Substitutions in a nanobody against a plasmid pRiA4b ORF-3 family protein

A loop tyrosine was the most distinctive residue of this site, cradled by framework and CDR side chains of the starting nanobody. The target was a bacterial plasmid pRiA4b ORF-3 family protein, possibly a single domain of it. All structures and binding effects here were computed, and none were measured.

Target: MNNYLYQLKITLLKSKPPIWRRFTVPSTFTLDNLHDVVQIVMGWTDSHLHEFIIDAEHYTNDPEGYGDGLPSNKYRLNRLIFQEGQTFSYIYDFGDYWVHKIVVEKILPVDSTTEEGKEVTCITGKRASPPEDVGGIYGYMEFCEAIKDSEHKEHDSYVEWVGEDFDPNEFDIDYINIELDEYMSKSPNKR

Starting nanobody: QVQLVESGGGSVQAGGSLRLSCAASGVTGIILIMGWFRQAPGKQREFVAAIYLIIDITYYADSVKGRFTITRDNAKNTMYLQMDSLKPEDTAVYYCNAKIQSGRRPAQDYWGQGTQVTVSS

Computed backbone of the complex, before any changes:
């Protein structure tokens, strides 16, 4: 098994304008480690189940999902990803159903780290992820319409619910990378 | 109110074919997944096939791969299961399932009443 660094681009499907992140992970990560990184780059709370769909096979932490799903904590990326341009899907929260497309942009030698030997780094991205529990992409679209229009019948309810600080265009890469550094300080890859 | 109505079940000899239909009505939200499950007498309900509608990917249980084909007609909210090369082991009640999200509520699973498929040896 060869050790590489994968540069991935994740995009939240049906988001308009697009919500996406570009980041790196070691090829030796499990899919569960990749899930943890995605939660951090998206700014989510890891409060729900997830699923990866790769070459029509399902990898999940949900024992009651569709089909004969495989355990996501038992499969490493270097057993599943072989070429640049390969795509796969990631679904977070089977209630809100956040569907993402992940593109393998680059497969690099492990010594190609960009910042002081870091293997896990967020390189760039755009826009805030939808708030947890907003009701999926449909609910988020309605939420965004409501918060920008003070005459919307649900404007006050949504503003109170989200706490007034939500900016759909916010992307705080420095905070994300602090959280990724903390994640890596726990040595998750040795699991 | 969401209703799923199956049709197309029946009896066939081994090696034969059947085509099941599932029509969804009363949908006020977005259908995320449509699929088929089956239950033989004395056994647990098992997954057969599904379509993940947002990513347009089909998924099949190993026992039916290469023999069954799932498709849908978006305009009619109708899903089909073409079952070829049927075996006696395929005998079961076949249930349509849909996962539907309405507004801010978590997605819910809906089930049809089932249609009997019987494959004689």
């Amino acid at each position: 098994m060869n050790n590489y660094l994968y540069q991935l681009k994740i995009t939240l499907l049906k988001s308009k304008p697009p919500i996406w992140r570009r980041f790196t992970v070691p090829s030796t990560f499990t899919l569960d480690n990749l899930h943890d990184v995605v939660q951090i780059v998206m700014g989510w709370t890891d409060s729900h189940l997830h699923e990866f769909i790769i070459d029509a096979e399902h990898y999940t932490n949900d024992p009651e999902g569709y089909g004969d799903g495989l355990p996501s904590n038992k499969y490493r990326l270097n057993r599943l990803i072989f070429q640049e341009g390969q795509t796969f899907s990631y679904i977070y929260d089977f209630g809100d159903y956040w569907v993402h497309k992940i593109v393998v942009e680059k497969i690099l030698p492990v010594d190609s780290t960009t910042e002081e030997g870091k293997e896990v780094t967020c390189i760039t991205g755009k826009r805030a992820s939808p708030p947890e529990d907003v009701g999926g992409i449909y609910g988020y679209m309605e939420f965004c319409e409501a918060i920008k229009d003070s005459e919307h019948k649900e404007h006050d309810s949504y503003v109170e619910w989200v706490g007034e600080d939500f900016d759909p265009n916010e992307f705080d890469i420095d905070y994300i990378n602090i959280e990724l550094d903390e994640y890596m300080s726990k040595s998750p890859n040795k699991r | 109110q969401v209703q799923l109505v199956e049709s197309g079940g029946g009896s066939v000899q081994a090696g034969g074919s059947l085509r099941l239909s599932c029509a969804a009505s009363g949908v006020t939200g977005i259908i995320l997944i449509m699929g088929w499950f089956r239950q033989a007498p004395g056994k647990q309900r098992e997954f057969v096939a599904a379509i993940y509608l947002i990513i347009d990917i089909t998924y099949y249980a190993d026992s039916v791969k290469g023999r069954f084909t799932i498709t849908r007609d978006n305009a009619k909210n109708t899903m089909y299961l073409q079952m070829d090369s049927l075996k006696p082991e395929d005998t079961a009640v076949y249930y349509c399932n849909a996962k539907i999200q309405s507004g801010r509520r978590p997605a819910q699973d809906y089930w049809g009443q089932g249609t009997q498929v019987t494959v004689s040896s």

Numbering runs sequentially along each chain, without an antibody scheme. That tyrosine, target Tyr66, met binder Ile33, Phe37, Phe47 and Asn97. Each variant was built on the incumbent, the best design so far, and compared with it.

1. Gln101Tyr brought a large decline in predicted affinity from the incumbent. In CDR3, Gln101 had hydrogen-bonded to the backbone of target Gly95, Asp96 and Gly135. The variant could not be placed reliably, so I can only infer that a rigid ring fitted poorly between these loops.

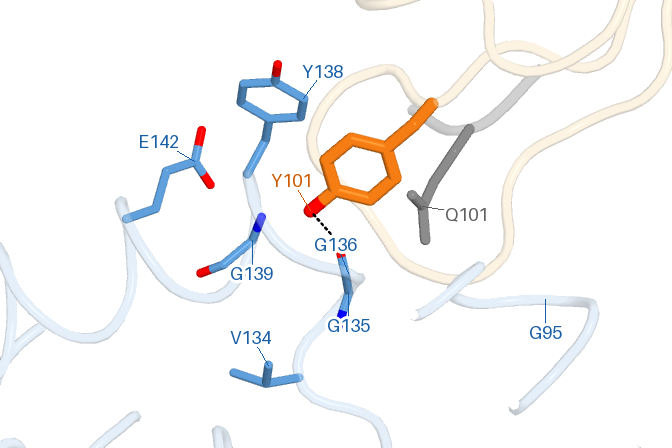
Gln101Tyr near target Gly95, Gly135 and Tyr138, with the old side chain gray, the new one orange and target residues blue. The close-ups each come from a single predicted structure, whose polar contacts are dashed; the text follows the consensus of the predictions, so the two can differ.

2. With Ile55Val, the predicted binding advantage went to the incumbent. This CDR2 isoleucine had only grazed target Leu13, Ile53, Ser89 and Val99, and the variant had no dependable pose. Even light coverage of that mostly hydrophobic patch may have needed the extra carbon.

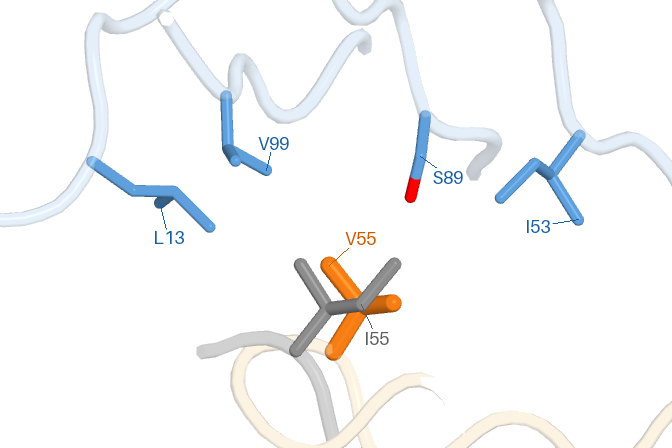
Ile55Val with target Leu13, Ile53, Ser89 and Val99.

3. The Gln101Lys variant was predicted to engage the target more strongly than the incumbent, and replaced it. Lysine gave up the hydrogen bonds to target Gly95 and Asp96, kept the one to the Gly135 backbone and packed against Asp96. Binder Arg104 also gained contact with target Gly139. A flexible, positive side chain plausibly suited the acidic neighborhood, although no salt bridge appeared.

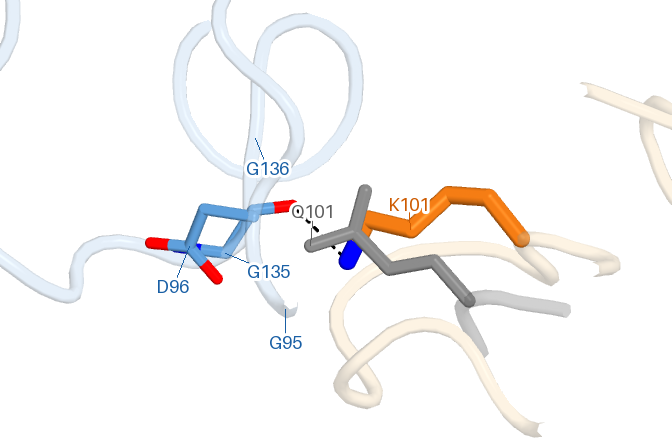
Gln101Lys with target Gly95, Asp96, Gly135 and Gly136.

4. Upon Ile33Val, the complex was expected to form less readily. In CDR1, Ile33 had rested against target Tyr66 and Tyr97, whereas the shorter valine reached only Tyr66. Losing the Tyr97 contact was the likely cost in this background.

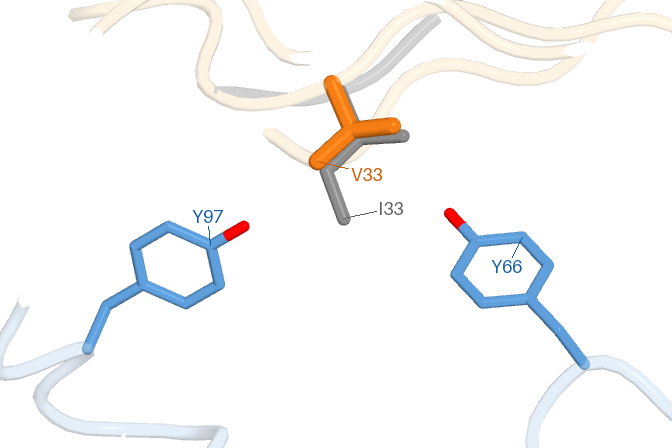
Ile33Val with target Tyr66 and Tyr97.

5. Leu32Pro caused a steep decline in predicted affinity. Leu32, also in CDR1, had lain against target Tyr97, and the variant's binding mode was uncertain. Proline has less reach and restricts the backbone, and either could have disrupted that packing.

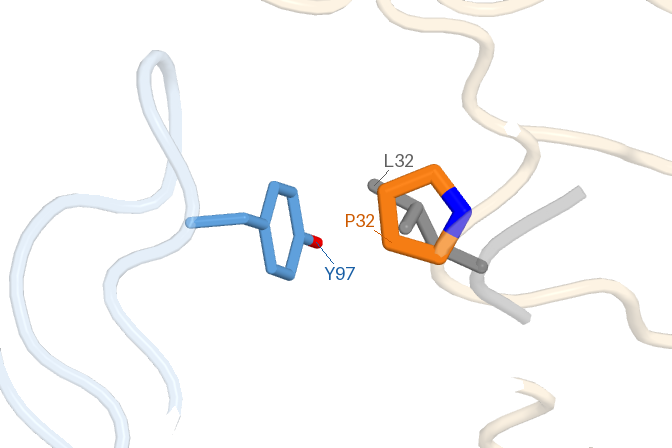
Leu32Pro with target Tyr97.

6. For Gly103Pro, modelled binding favored the incumbent by a wide margin. This CDR3 glycine had merely brushed target Gly135 and Tyr138, and no trustworthy pose emerged with proline. I suspect the loop needed a backbone conformation that proline could not adopt.

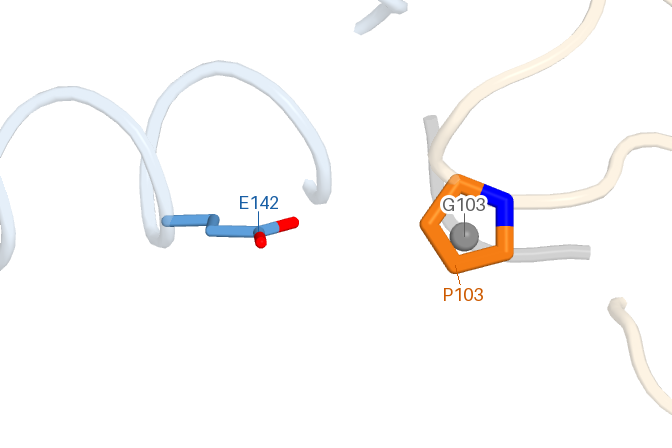
Gly103Pro with target Glu142.

7. The Tyr52Leu variant was predicted to bind far less strongly than the incumbent. In CDR2, Tyr52 had hydrogen-bonded to target Glu51 and packed against Glu51, Ile53 and Ile91. The variant could not be positioned with confidence. Leucine kept hydrophobic character but lacked the ring and hydroxyl, which probably suited this partly polar surface.

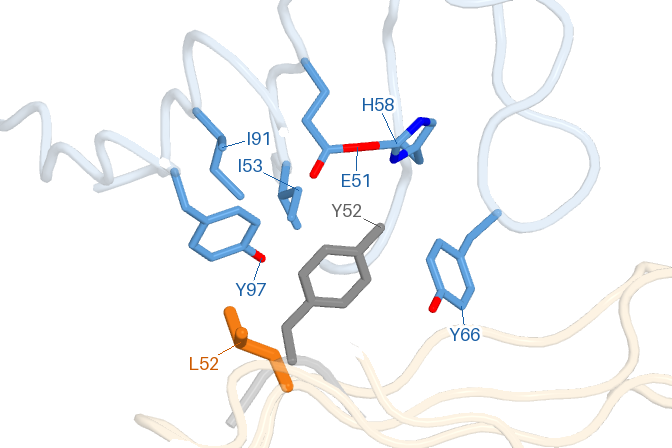
Tyr52Leu laid onto the earlier design's pose, with target Glu51, Ile53, His58 and Ile91.

8. After Thr58Ser, the complex was expected to form about as readily, and the incumbent stayed. The CDR2 threonine had only skimmed target Ala56, and serine made no persistent contact. The methyl group apparently contributed little.

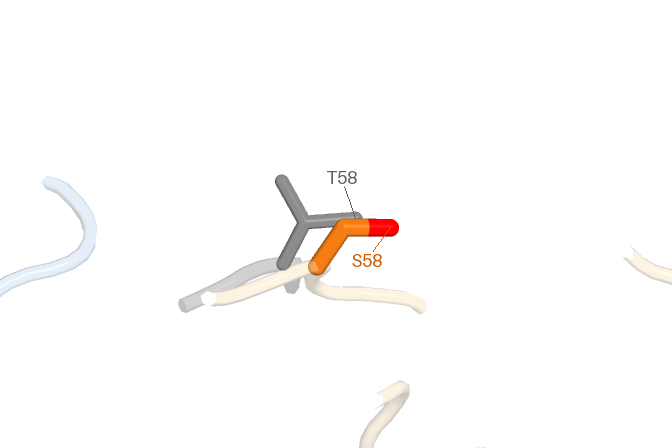
Thr58Ser, with no target residue close enough to be drawn.

9. Lys101Leu lowered predicted affinity relative to the incumbent. The packing against target Asp96 and the hydrogen bond to Gly135 gave way to glancing contacts with Gly95, Asp96, Gly135 and Gly136. Binder Arg104 also lost target Gly139. Together with the glutamine and tyrosine results, this suggested a preference for a slender side chain with a hydrogen-bond donor at its tip.

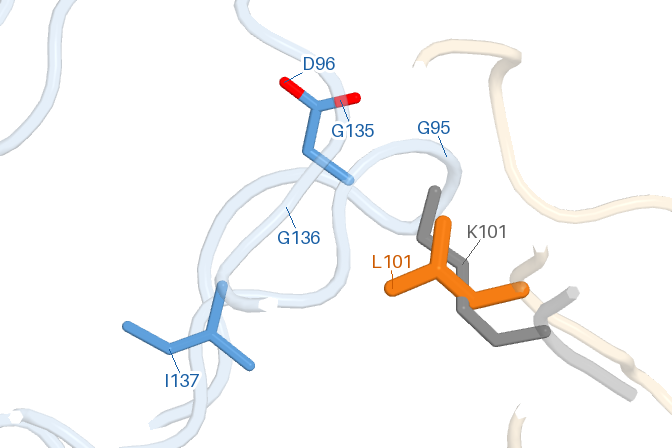
Lys101Leu with target Gly95, Asp96, Gly135 and Gly136.

10. Ile54Thr left the incumbent far ahead in predicted binding. In the incumbent, this CDR2 residue made only light contact with target Leu13, Lys14 and Val99, and the variant yielded no reliable pose. Such faint contacts hardly explained the size of the loss, though a polar side chain may have unsettled the hydrophobic loop.

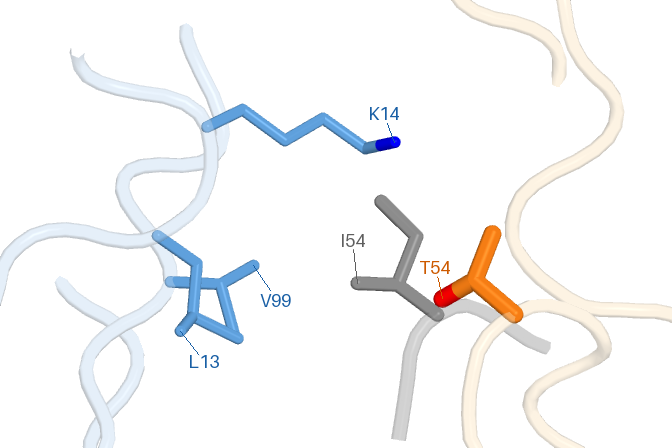
Ile54Thr laid onto the earlier design's pose, with target Leu13, Lys14 and Val99.

11. The Ile30Glu variant was predicted to engage the target more strongly and became the incumbent, retaining Lys101. This CDR1 position traded packing against target Tyr138 for a salt bridge with Lys14. Binder Ile54 settled onto target Val99, while binder Ile57 lost its packing against target Ile53. The new charge pair probably outweighed the lost contacts.

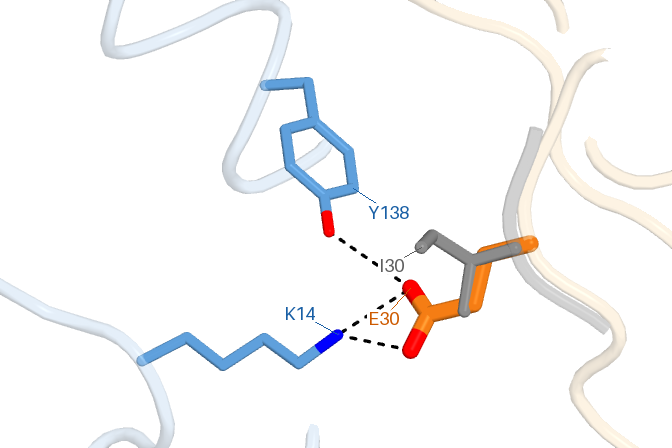
Ile30Glu with target Lys14 and Tyr138.

12. Upon Ile33Val, now alongside Glu30, the complex was expected to form about as readily as the incumbent's, and valine was not kept. It again held target Tyr66 and lost Tyr97, but this time binder Lys99 packed against Tyr97. That may have compensated, which would explain why one substitution fared differently in two backgrounds.

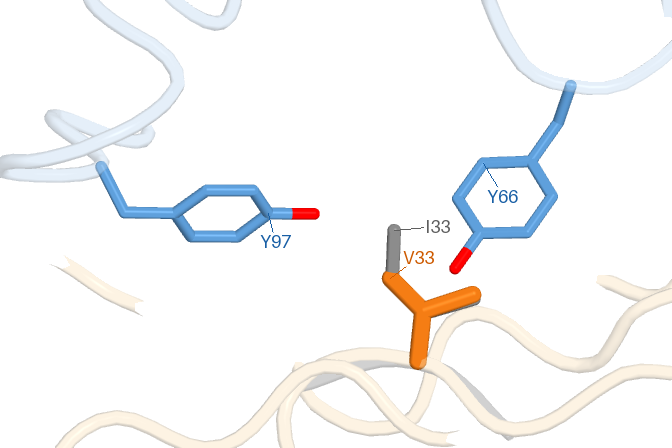
Ile33Val with target Tyr66 and Tyr97.

13. Pro106Leu produced a large drop in predicted affinity. Both side chains packed against target Gly95, so the contacts did not account for it. Proline may have held CDR3 in shape next to binder Ala107, whose backbone had hydrogen-bonded to Gly95 in the starting design.

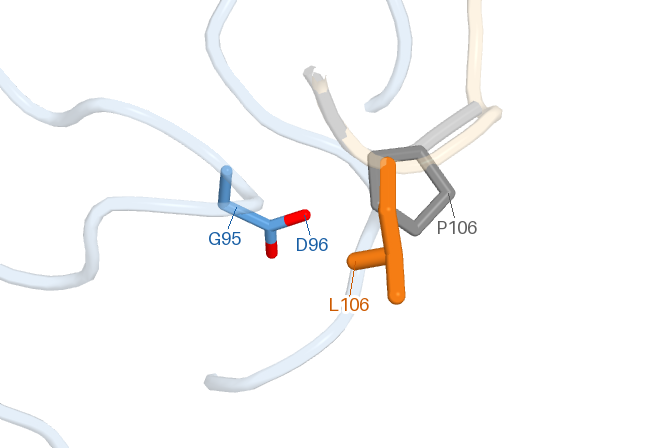
Pro106Leu with target Gly95 and Asp96.

14. Ile57Thr roughly tied with the incumbent in modelled binding and was not adopted. By now this CDR2 isoleucine only brushed target Ile53 and Ala56, and threonine kept no lasting contact. Hydrophobic bulk seemed dispensable here.

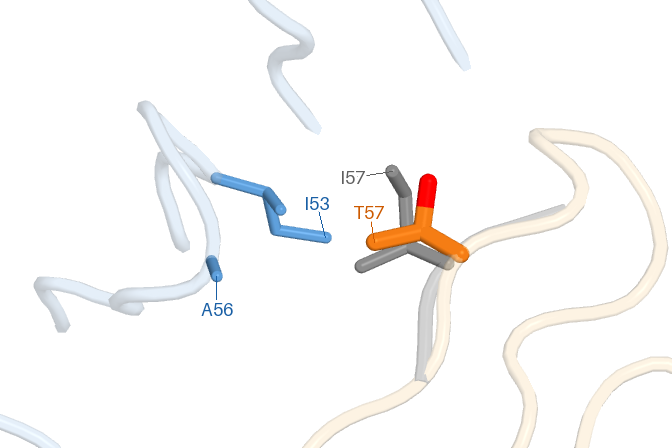
Ile57Thr with target Ile53 and Ala56.

15. The Tyr52Trp variant was predicted to bind less strongly than the incumbent. In this background, Tyr52 packed against target Ile53 and Ile91 and hydrogen-bonded to His58. Tryptophan kept Ile53, lost Ile91, packed against His58 and Tyr66, and hydrogen-bonded to Tyr97 instead. The larger ring found new partners but apparently fitted less well.

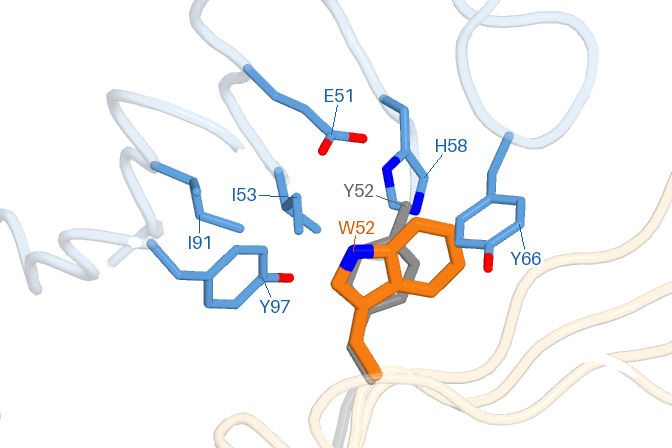
Tyr52Trp with target Ile53, His58, Tyr66, Ile91 and Tyr97.

16. With Tyr52Asn, the complex was expected to form far less readily, and its geometry was unresolved. Asparagine can hydrogen-bond, but was probably too short and polar to replace tyrosine against target Ile53, His58 and Ile91. Both nonaromatic replacements had now cost more than tryptophan, suggesting that the ring mattered.

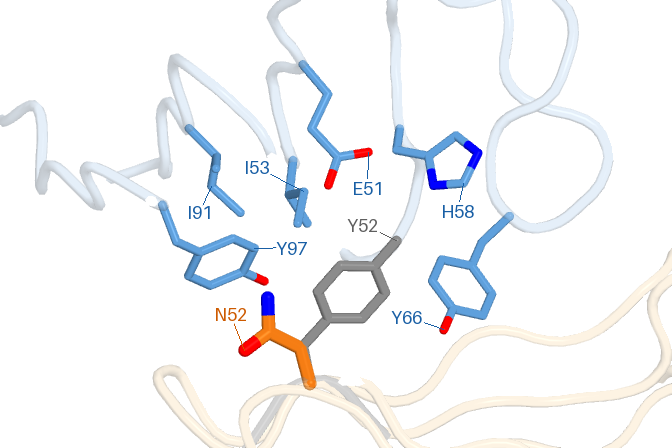
Tyr52Asn laid onto the earlier design's pose, with target Glu51, Ile53, His58 and Ile91.

17. Ile57Ser improved predicted affinity over the incumbent and was kept. Serine grazed target Ile53 and Ala56 just as isoleucine had, so the contacts left the gain unexplained. Since threonine had only tied, shedding the β-branch may have helped the loop more than adding a hydroxyl did.

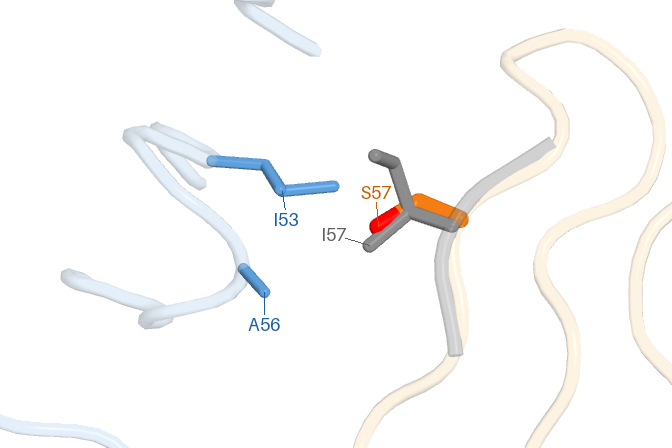
Ile57Ser with target Ile53 and Ala56.

The best design overall carried Ile30Glu, Ile57Ser and Gln101Lys. It was predicted to bind far better than the starting nanobody, with a confidently modelled interface.

Final nanobody: QVQLVESGGGSVQAGGSLRLSCAASGVTGEILIMGWFRQAPGKQREFVAAIYLIIDSTYYADSVKGRFTITRDNAKNTMYLQMDSLKPEDTAVYYCNAKIKSGRRPAQDYWGQGTQVTVSS

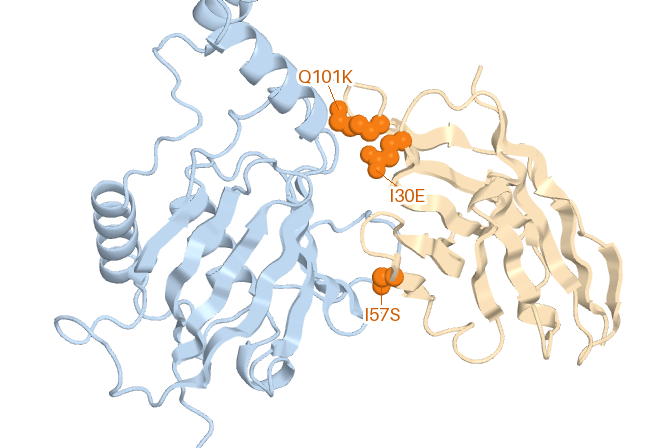
The whole final complex, with the target pale blue, the binder pale orange and side chains that differ from the start as orange spheres.

The predictions favored a hydrophobic and aromatic center. Binder Leu32, Ile33 and Ile54 covered target Tyr97, while Ile33, Phe37 and Phe47 packed against target Tyr66, which also hydrogen-bonded to binder Asn97 and Asp109. Tyrosine was the preferred residue at binder position 52, facing target Glu51, Ile53, His58 and Ile91. Isoleucine was preferred at 54 and 55, and small serine at 57.

Around that center, the models favored complementary charge: glutamate at binder position 30 for target Lys14, and lysine at 101 beside target Asp96 and the Gly135 backbone. In the final complex, binder Arg104 formed salt bridges with target Glu142 and Glu154, and binder Lys65 with target Glu57, although neither position was varied.

The predictions argued against proline at binder positions 32 and 103, leucine in place of Pro106, and tyrosine or leucine at 101. They also disfavored leucine, asparagine or tryptophan at 52, threonine at 54 and valine at 55. Valine at 33 was at best neutral.